The binder covers a helical face of a DNA alkylation repair protein from an Acidobacteriota bacterium. This surface has exposed aromatic and aliphatic side chains in the middle and several lysines and arginines around the edges. The binder is a 65-residue minibinder with two helices joined by a loop.

Target sequence: MCFNLFDRTPHAWAKVTQWSSSKDEFVKRTAFALLWSLSVHDKRAGNEPFVQGLVLVERADDDERNFVKKAVNMALRAIGKRNRALNTAAVSVARRLAGSRNATARWVGKDALRETVGRSEETIKRPLTLSAMCCPSQTAPPTP

Starting binder: MFDDDDDEEELEEEADELMREMIDLLRDQDENGDNTFDPRHQQIGERLFDVMQRLMDIEDRRRRQ

The predicted pose of the binder on its target:
């Protein structure tokens, strides 16, 4: 009954590490998209590979290419949503980035703090303000 | 249409399929000794990135409302 996908995730983890340092924009953002996907889908993994993923995120914090920095930021946010221990680790990374002298790192960190800190507190409380009873189209701009 | 729950489910299913395709491709390349970044890697990676962005946008809308 076990899913064969999880038996094959070591191939994906190897490529996350290998591709995350690539000079090629498409290769590098694919690494962080894989990290994001593993964060969301690999329910069996312990925390250690994601702690290593946070190391890779911090190494890439100064990449100013628009789609790379978005992929890095999204992977950081996804790791922080897995559990409390990883949330604490992701917040620590995001705070370091938010204090960086590098403008790209500051953006990555500040954006992640807004989502990661708020997400953790709202997970404890029920999100009454997000009720489906309200008309969501009034204030929902499509932009980032 | 603002049925984010249905869109989210469809996007999560697509992400799972894309990840499976990528893992299979990586396994096949490893077995053949092929280390190139294939156009299929690029195509799958681009779509996975797009799905990832859309899922995060849904989540951001929920929090703003």
């Amino acid at each position: 009954m076990c899913f064969n996908l999880f038996d094959r995730t070591p191939h994906a983890w190897a490529k996350v590490t290998q591709w995350s340092s690539s000079k090629d924009e498409f290769v590098k953002r694919t690494a962080f998209a894989l990290l994001w996907s593993l964060s969301v889908h690999d329910k069996r993994a312990g925390n250690e590979p994601f702690v290593q993923g946070l190391v890779l995120v911090e190494r890439a914090d100064d990449d100013e290419r628009n789609f790379v920095k978005k992929a890095v930021n999204m992977a950081l946010r996804a790791i922080g949503k897995r559990n409390r221990a990883l949330n604490t680790a992701a917040v620590s990374v995001a705070r370091r980035l938010a204090g960086s002298r590098n403008a790209t790192a500051r953006w990555v960190g500040k954006d992640a703090l807004r989502e990661t800190v708020g997400r953790s507190e709202e997970t404890i409380k029920r999100p009454l303000t997000l009720s489906a009873m309200c008309c969501p189209s009034q204030t929902a701009p499509p932009t980032p | 249409m603002f049925d984010d729950d249905d869109d989210e489910e469809e996007l999560e299913e697509e992400a799972d399929e894309l990840m499976r395709e990528m893992i299979d491709l990586l396994r096949d390349q490893d077995e053949n000794g092929d280390n190139t970044f294939d156009p299929r890697h690029q195509q799958i990676g681009e779509r996975l990135f797009d799905v990832m962005q859309r899922l995060m946008d849904i989540e951001d809308r929920r929090r703003r409302q």

All structures and outcomes here come from computational predictions of the interface, and none is measured. Each variant is built on the running best and compared with it. Mutations always refer to the binder.

## Variant 1: E59L

The predicted verdict on E59L is a greatly impaired binder. In the starting design, E59 on helix 2 forms salt bridges with the target's K81 and R119. The variant has no reliable docked structure, so its contacts can't be read. Leucine cannot pair with those positive charges, which probably explains the loss.

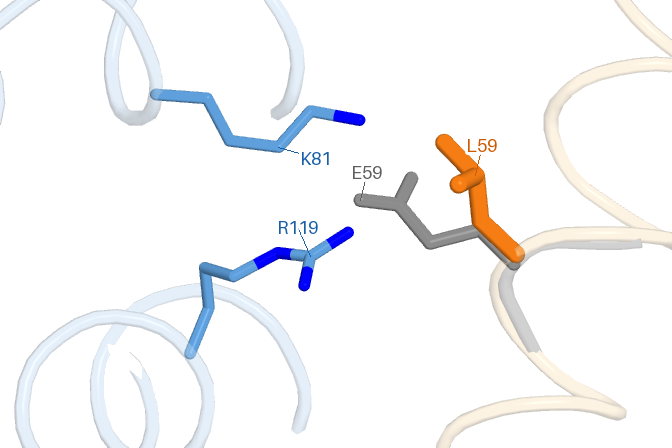
E59L laid onto the earlier design's pose near target K81 and R119, with the old side chain gray, the new one orange and target residues blue. Here and below, any dashes link polar atoms that lie close in one sampled model; only those that persist from model to model count as bonds in the text.

## Variant 2: F37H+L48V

The F37H+L48V change is predicted to hurt binding badly. F37, in the loop, rests against the target's W19, F26 and V27, while L48 on helix 2 meets A33 and S37. No dependable binding mode emerges. Histidine is more polar and valine is shorter, so either could weaken the nonpolar packing.

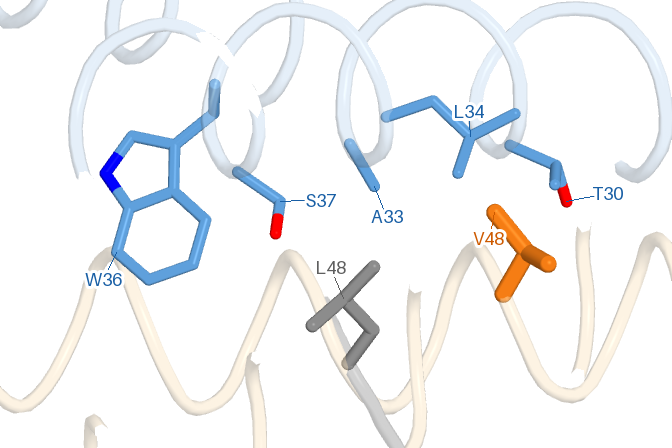
L48V laid onto the earlier design's pose, with target T30, A33, L34, W36 and S37.

## Variant 3: G45Y

Here we examine G45Y, and modelled binding is about the same. G45 on helix 2 only grazes the target's T30, whereas tyrosine lies against both W19 and T30. The binder also shifts, and its H41 loses contact with W19, so the gain may be cancelled out. The starting design remains the running best.

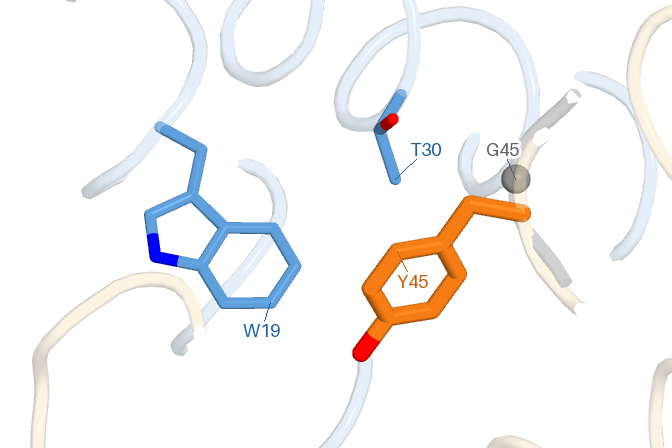
G45Y with target W19 and T30.

## Variant 4: M19F

The sequence containing M19F is predicted to bind more tightly. M19 on helix 1 sits against the target's S37 and L38. Phenylalanine keeps those contacts and reaches the target's H41 too. The binder moves and its M22 leaves L34, but the broad, rigid ring seems to fill this spot better than a flexible methionine. M19F is carried forward.

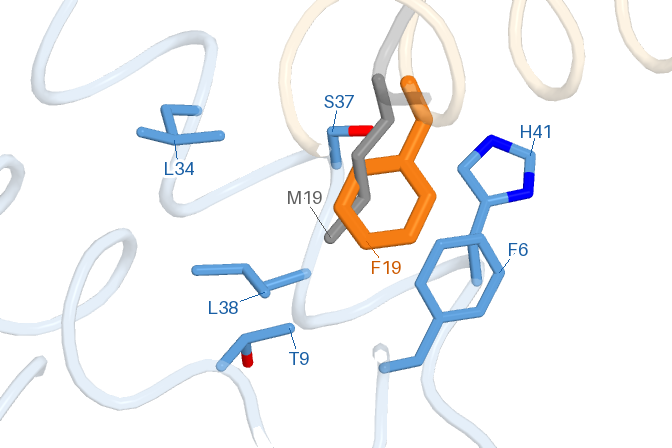
M19F with target F6, T9, L34, S37, L38 and H41.

## Variant 5: A15S+L26I

Under A15S+L26I, predicted binding is far better. Both sit on helix 1. Serine keeps alanine's contact with the target's W36 and adds a hydrogen bond to target H41. Isoleucine touches the same residues as leucine: H11, A12, K15 and W19. Elsewhere, the binder's D16 gains a backbone hydrogen bond to H41, and I23 gains contact with A12.

The bonding around H41 is a plausible cause, though neither mutation is tested alone. Both join the running best.

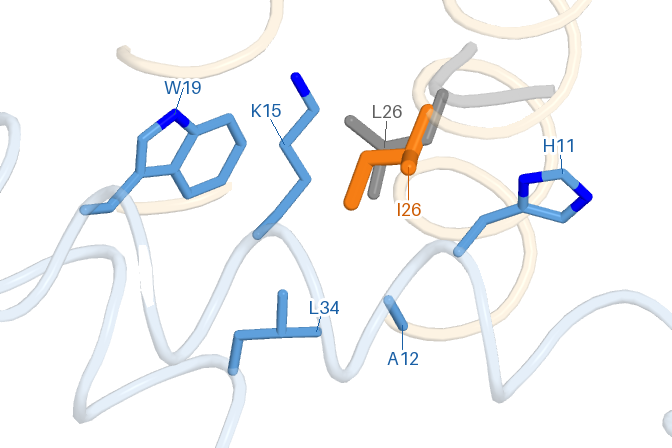
L26I with target H11, A12, K15, W19 and L34.

## Variant 6: F37M+L48Q

Relative to the running best, F37M+L48Q makes the predicted interaction much weaker. F37 now lies against the target's W19, V27 and T30, and methionine holds on to only V27 and T30. Glutamine turns L48's light contact with A33 and S37 into a hydrogen bond to S37. The binder's M52 and R63 also pick up contacts, with A71 and E115 respectively. Losing the ring against W19, or putting a polar group at position 48, may outweigh these gains.

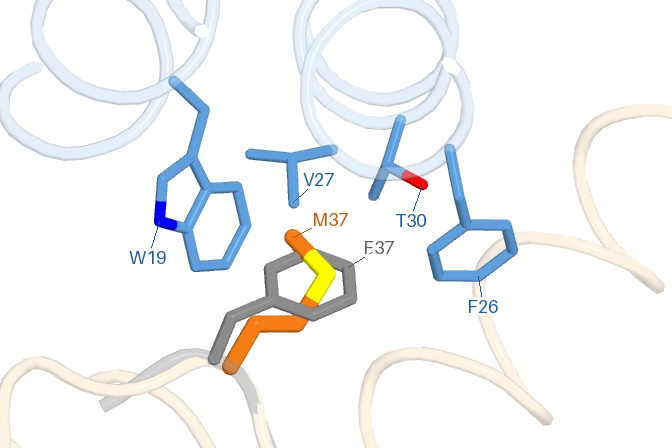
F37M with target W19, F26, V27 and T30.

## Variant 7: E12L+E59D

For E12L+E59D, the computed verdict is a roughly equivalent binder. E12 on helix 1 brushes the target's H41, and leucine brushes V40 as well. The shorter aspartate at 59 keeps the salt bridge to K81 but loses R119, and the binder's I23 loses A12. Compared with E59L, this suggests that keeping the negative charge matters more than keeping its full reach. The running best is unchanged.

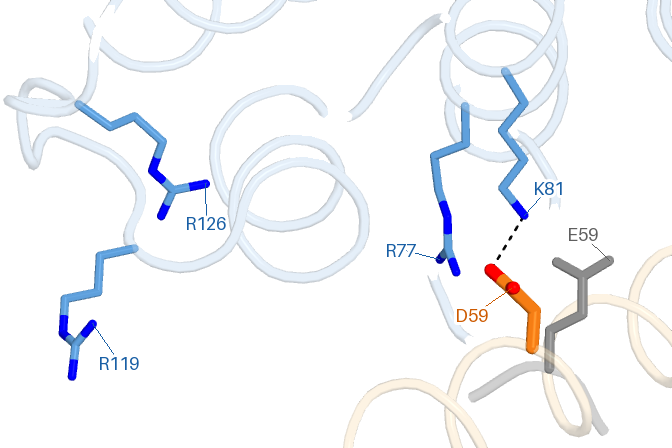
E59D with target R77, K81, R119 and R126.

## Variant 8: F49H+M52K

The F49H+M52K change is expected to hurt binding severely. On helix 2, F49 covers the target's F67, K70 and A71, and M52 nestles among A33, W36 and M74. The variant cannot be placed on the target with confidence. Burying a lysine's charge in this greasy patch would be costly, and histidine is less hydrophobic than phenylalanine, so both are suspects.

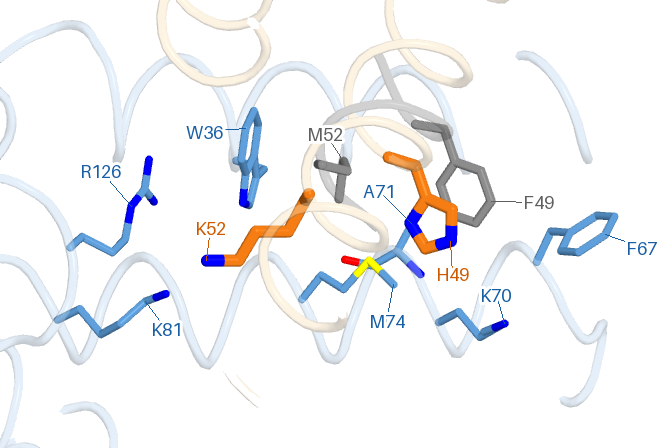
M52K and F49H laid onto the earlier design's pose, with target W36, F67, K70, A71, M74, K81 and R126.

## Variant 9: D16P+D60S

Next comes D16P+D60S, which sharply diminishes predicted binding. D16 touches the target's H41 and hydrogen-bonds to it through the backbone. D60 on helix 2 forms a salt bridge with R77, though it also sits near the like-charged E115. The modelled complex is too uncertain to give new contacts. Proline may distort helix 1 and serine cannot keep the salt bridge, so either could be responsible.

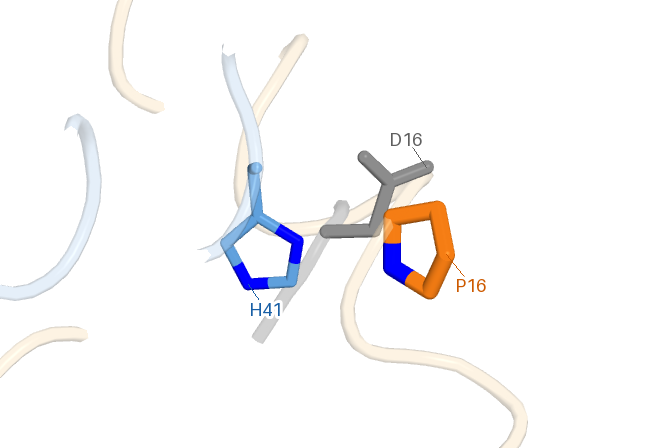
D16P with target H41.

## Variant 10: S15W+R62K

The sequence with S15W+R62K is modelled as binding far more loosely. Tryptophan spreads over the target's W36, S37, V40 and H41 and hydrogen-bonds to S37. However, the hydrogen bonds to H41 from S15 and the D16 backbone disappear, and the binder's R63 comes close to the like-charged K81.

Position 62 on helix 2 makes no lasting contact as either residue. That points to crowding at 15 as the likelier problem, without proving it.

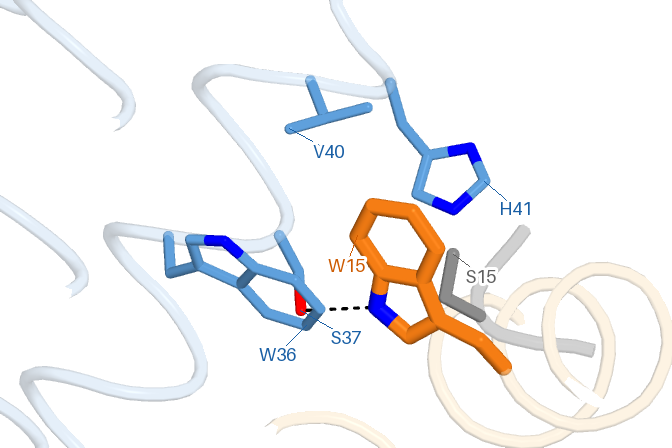
S15W with target W36, S37, V40 and H41.

## Variant 11: I23F+Q42V

With I23F+Q42V, predicted binding is far worse. I23 on helix 1 contacts the target's R8 and A12, and phenylalanine extends this to L5, L34 and L38. Valine at 42 on helix 2 touches F26, as glutamine does. The D16 backbone hydrogen bond to H41 is lost again. The larger ring may nudge helix 1 out of place, but Q42V could also contribute.

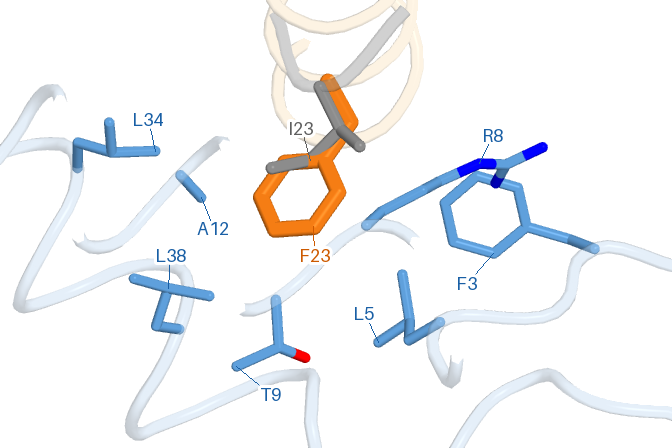
I23F with target F3, L5, R8, T9, A12, L34 and L38.

## Variant 12: I23L

Against the running best, I23L makes the computed interaction neither stronger nor weaker. Leucine gives up the target's R8 and only skims A12. The binder's E46 loses its salt bridge with R29, while D60 is relieved of its unfavorable closeness to E115. Position 23 apparently tolerates a similarly sized aliphatic residue even with less packing. The running best keeps I23.

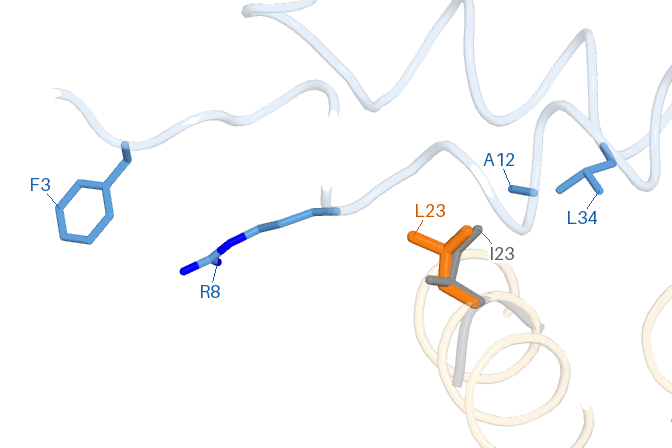
I23L with target F3, R8, A12 and L34.

## Variant 13: D24E+F37D

The predicted verdict for D24E+F37D is a heavily impaired binder. D24 on helix 1 has only a glancing contact with the target's R8, while F37 covers W19, V27 and T30. No trustworthy complex is obtained. Putting a charge on that largely nonpolar patch looks more damaging than lengthening an acid at the edge. Every replacement of F37 so far accompanies a large loss, although always alongside another mutation.

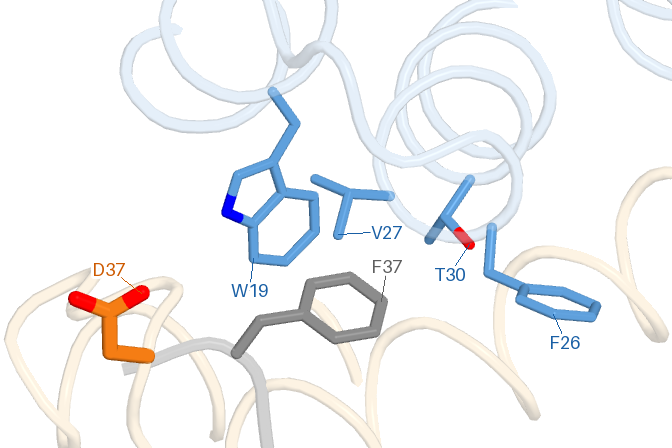
F37D laid onto the earlier design's pose, with target W19, F26, V27 and T30.

## Variant 14: E12L+E31Q

The E12L+E31Q change is predicted to help binding. As before, leucine lightly touches the target's V40 and H41, where glutamate only brushes H41. Position 31 on helix 1 has no persistent contact before or after. These contacts don't explain the gain well, and since E12L with E59D is neutral, the credit can't be assigned. Both mutations are carried forward.

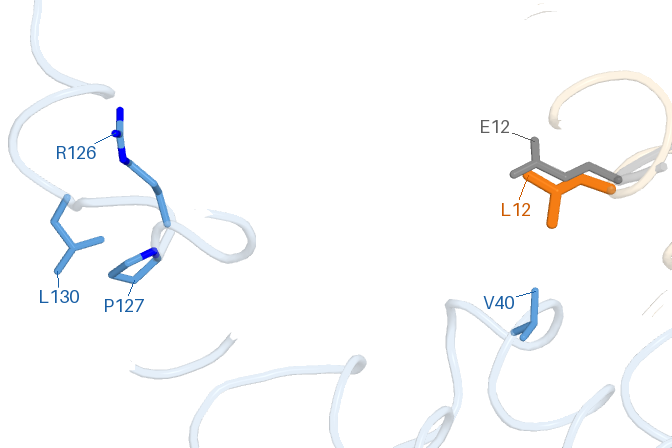
E12L with target V40, R126, P127 and L130.

## Variant 15: R20N+N35D

Here the pair is R20N+N35D, and modelled binding is essentially unaffected. R20 on helix 1 has no stable partner, whereas asparagine hydrogen-bonds to the target's R8. In the loop, N35's faint contacts become a salt bridge to K15 and a hydrogen bond to Q18. The binder's D16 adds a hydrogen bond to H41, and F49 reaches M74. The new polar bonds may gain little over bonding to water. Neither mutation is kept.

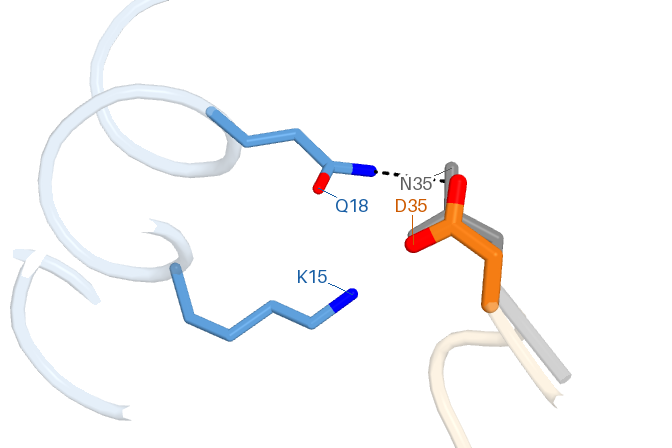
N35D with target K15 and Q18.

## Variant 16: G45A+Q53D

The sequence carrying G45A+Q53D is expected to bind about as tightly as the running best. Alanine settles against the target's F26 and T30, where glycine hardly touches T30 and A33. On the same helix, aspartate trades Q53's contact with M74 for salt bridges to R29 and K70. The binder's F37 and E46 gain F26 and L48 gains A33, but F49 leaves F67, K70 and A71. The gains and losses seem to balance, and the running best stays.

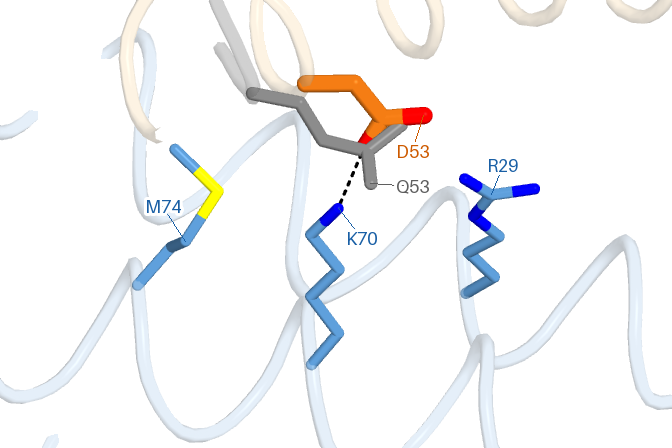
Q53D with target R29, K70 and M74.

## Variant 17: N35D

Under N35D alone, predicted binding is about unchanged. Aspartate again replaces asparagine's marginal contacts with a salt bridge to the target's K15 and a hydrogen bond to Q18. Well-matched charges bring no clear benefit here, perhaps because the loop is exposed to water. N35 is retained.

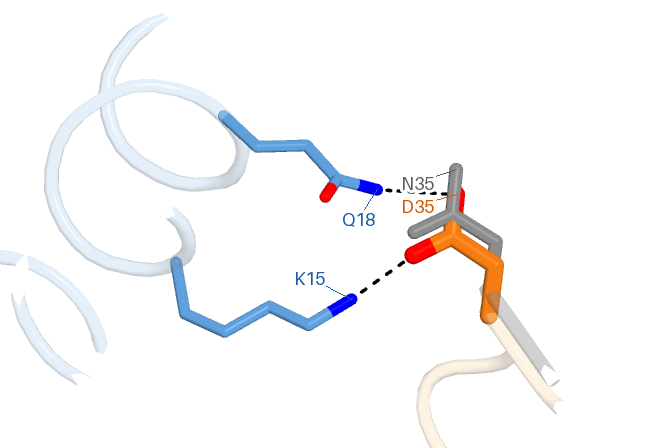
N35D with target K15 and Q18.

## What this target wants from a binder

The best design overall is variant 14, which carries E12L+A15S+M19F+L26I+E31Q. It is predicted to bind far better than the start, and its interface is modelled with confidence.

Final binder: MFDDDDDEEELLEESDELFREMIDLIRDQDQNGDNTFDPRHQQIGERLFDVMQRLMDIEDRRRRQ

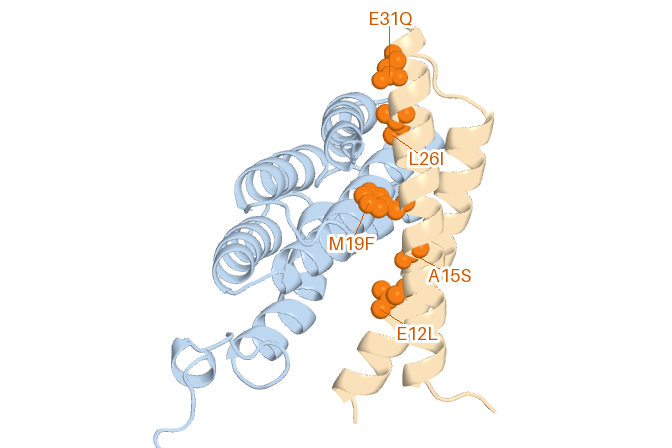
The whole final complex, with the target pale blue, the binder pale orange and side chains that differ from the start as orange spheres.

On helix 1, the predictions favor an aromatic ring at 19, against the target's L34, S37, L38 and H41. This is the only gain isolated to a single mutation. They also favor a small hydrogen-bonding residue at 15 and an undisturbed backbone at 16, both engaging target H41. Medium-sized aliphatic side chains suit 23 and 26, near the target's A12. L12 and Q31 help as a pair, for unclear reasons.

In the loop and helix 2, the predictions favor keeping F37 against the target's W19 and V27, F49 near F67, and M52 among A33, W36 and M74, with leucine at 48. Position 59 needs an acid facing the basic patch around K81, and D60 pairs with R77 nearby.

The changes to avoid are removing the charge at 59 and, judging from paired mutations, polar or charged residues at the hydrophobic anchors, proline at 16 and bulky rings at 15 or 23. Extra contacts at 35, 45 and 53 bring no clear predicted gain, so a new contact needs to be weighed against whatever it displaces.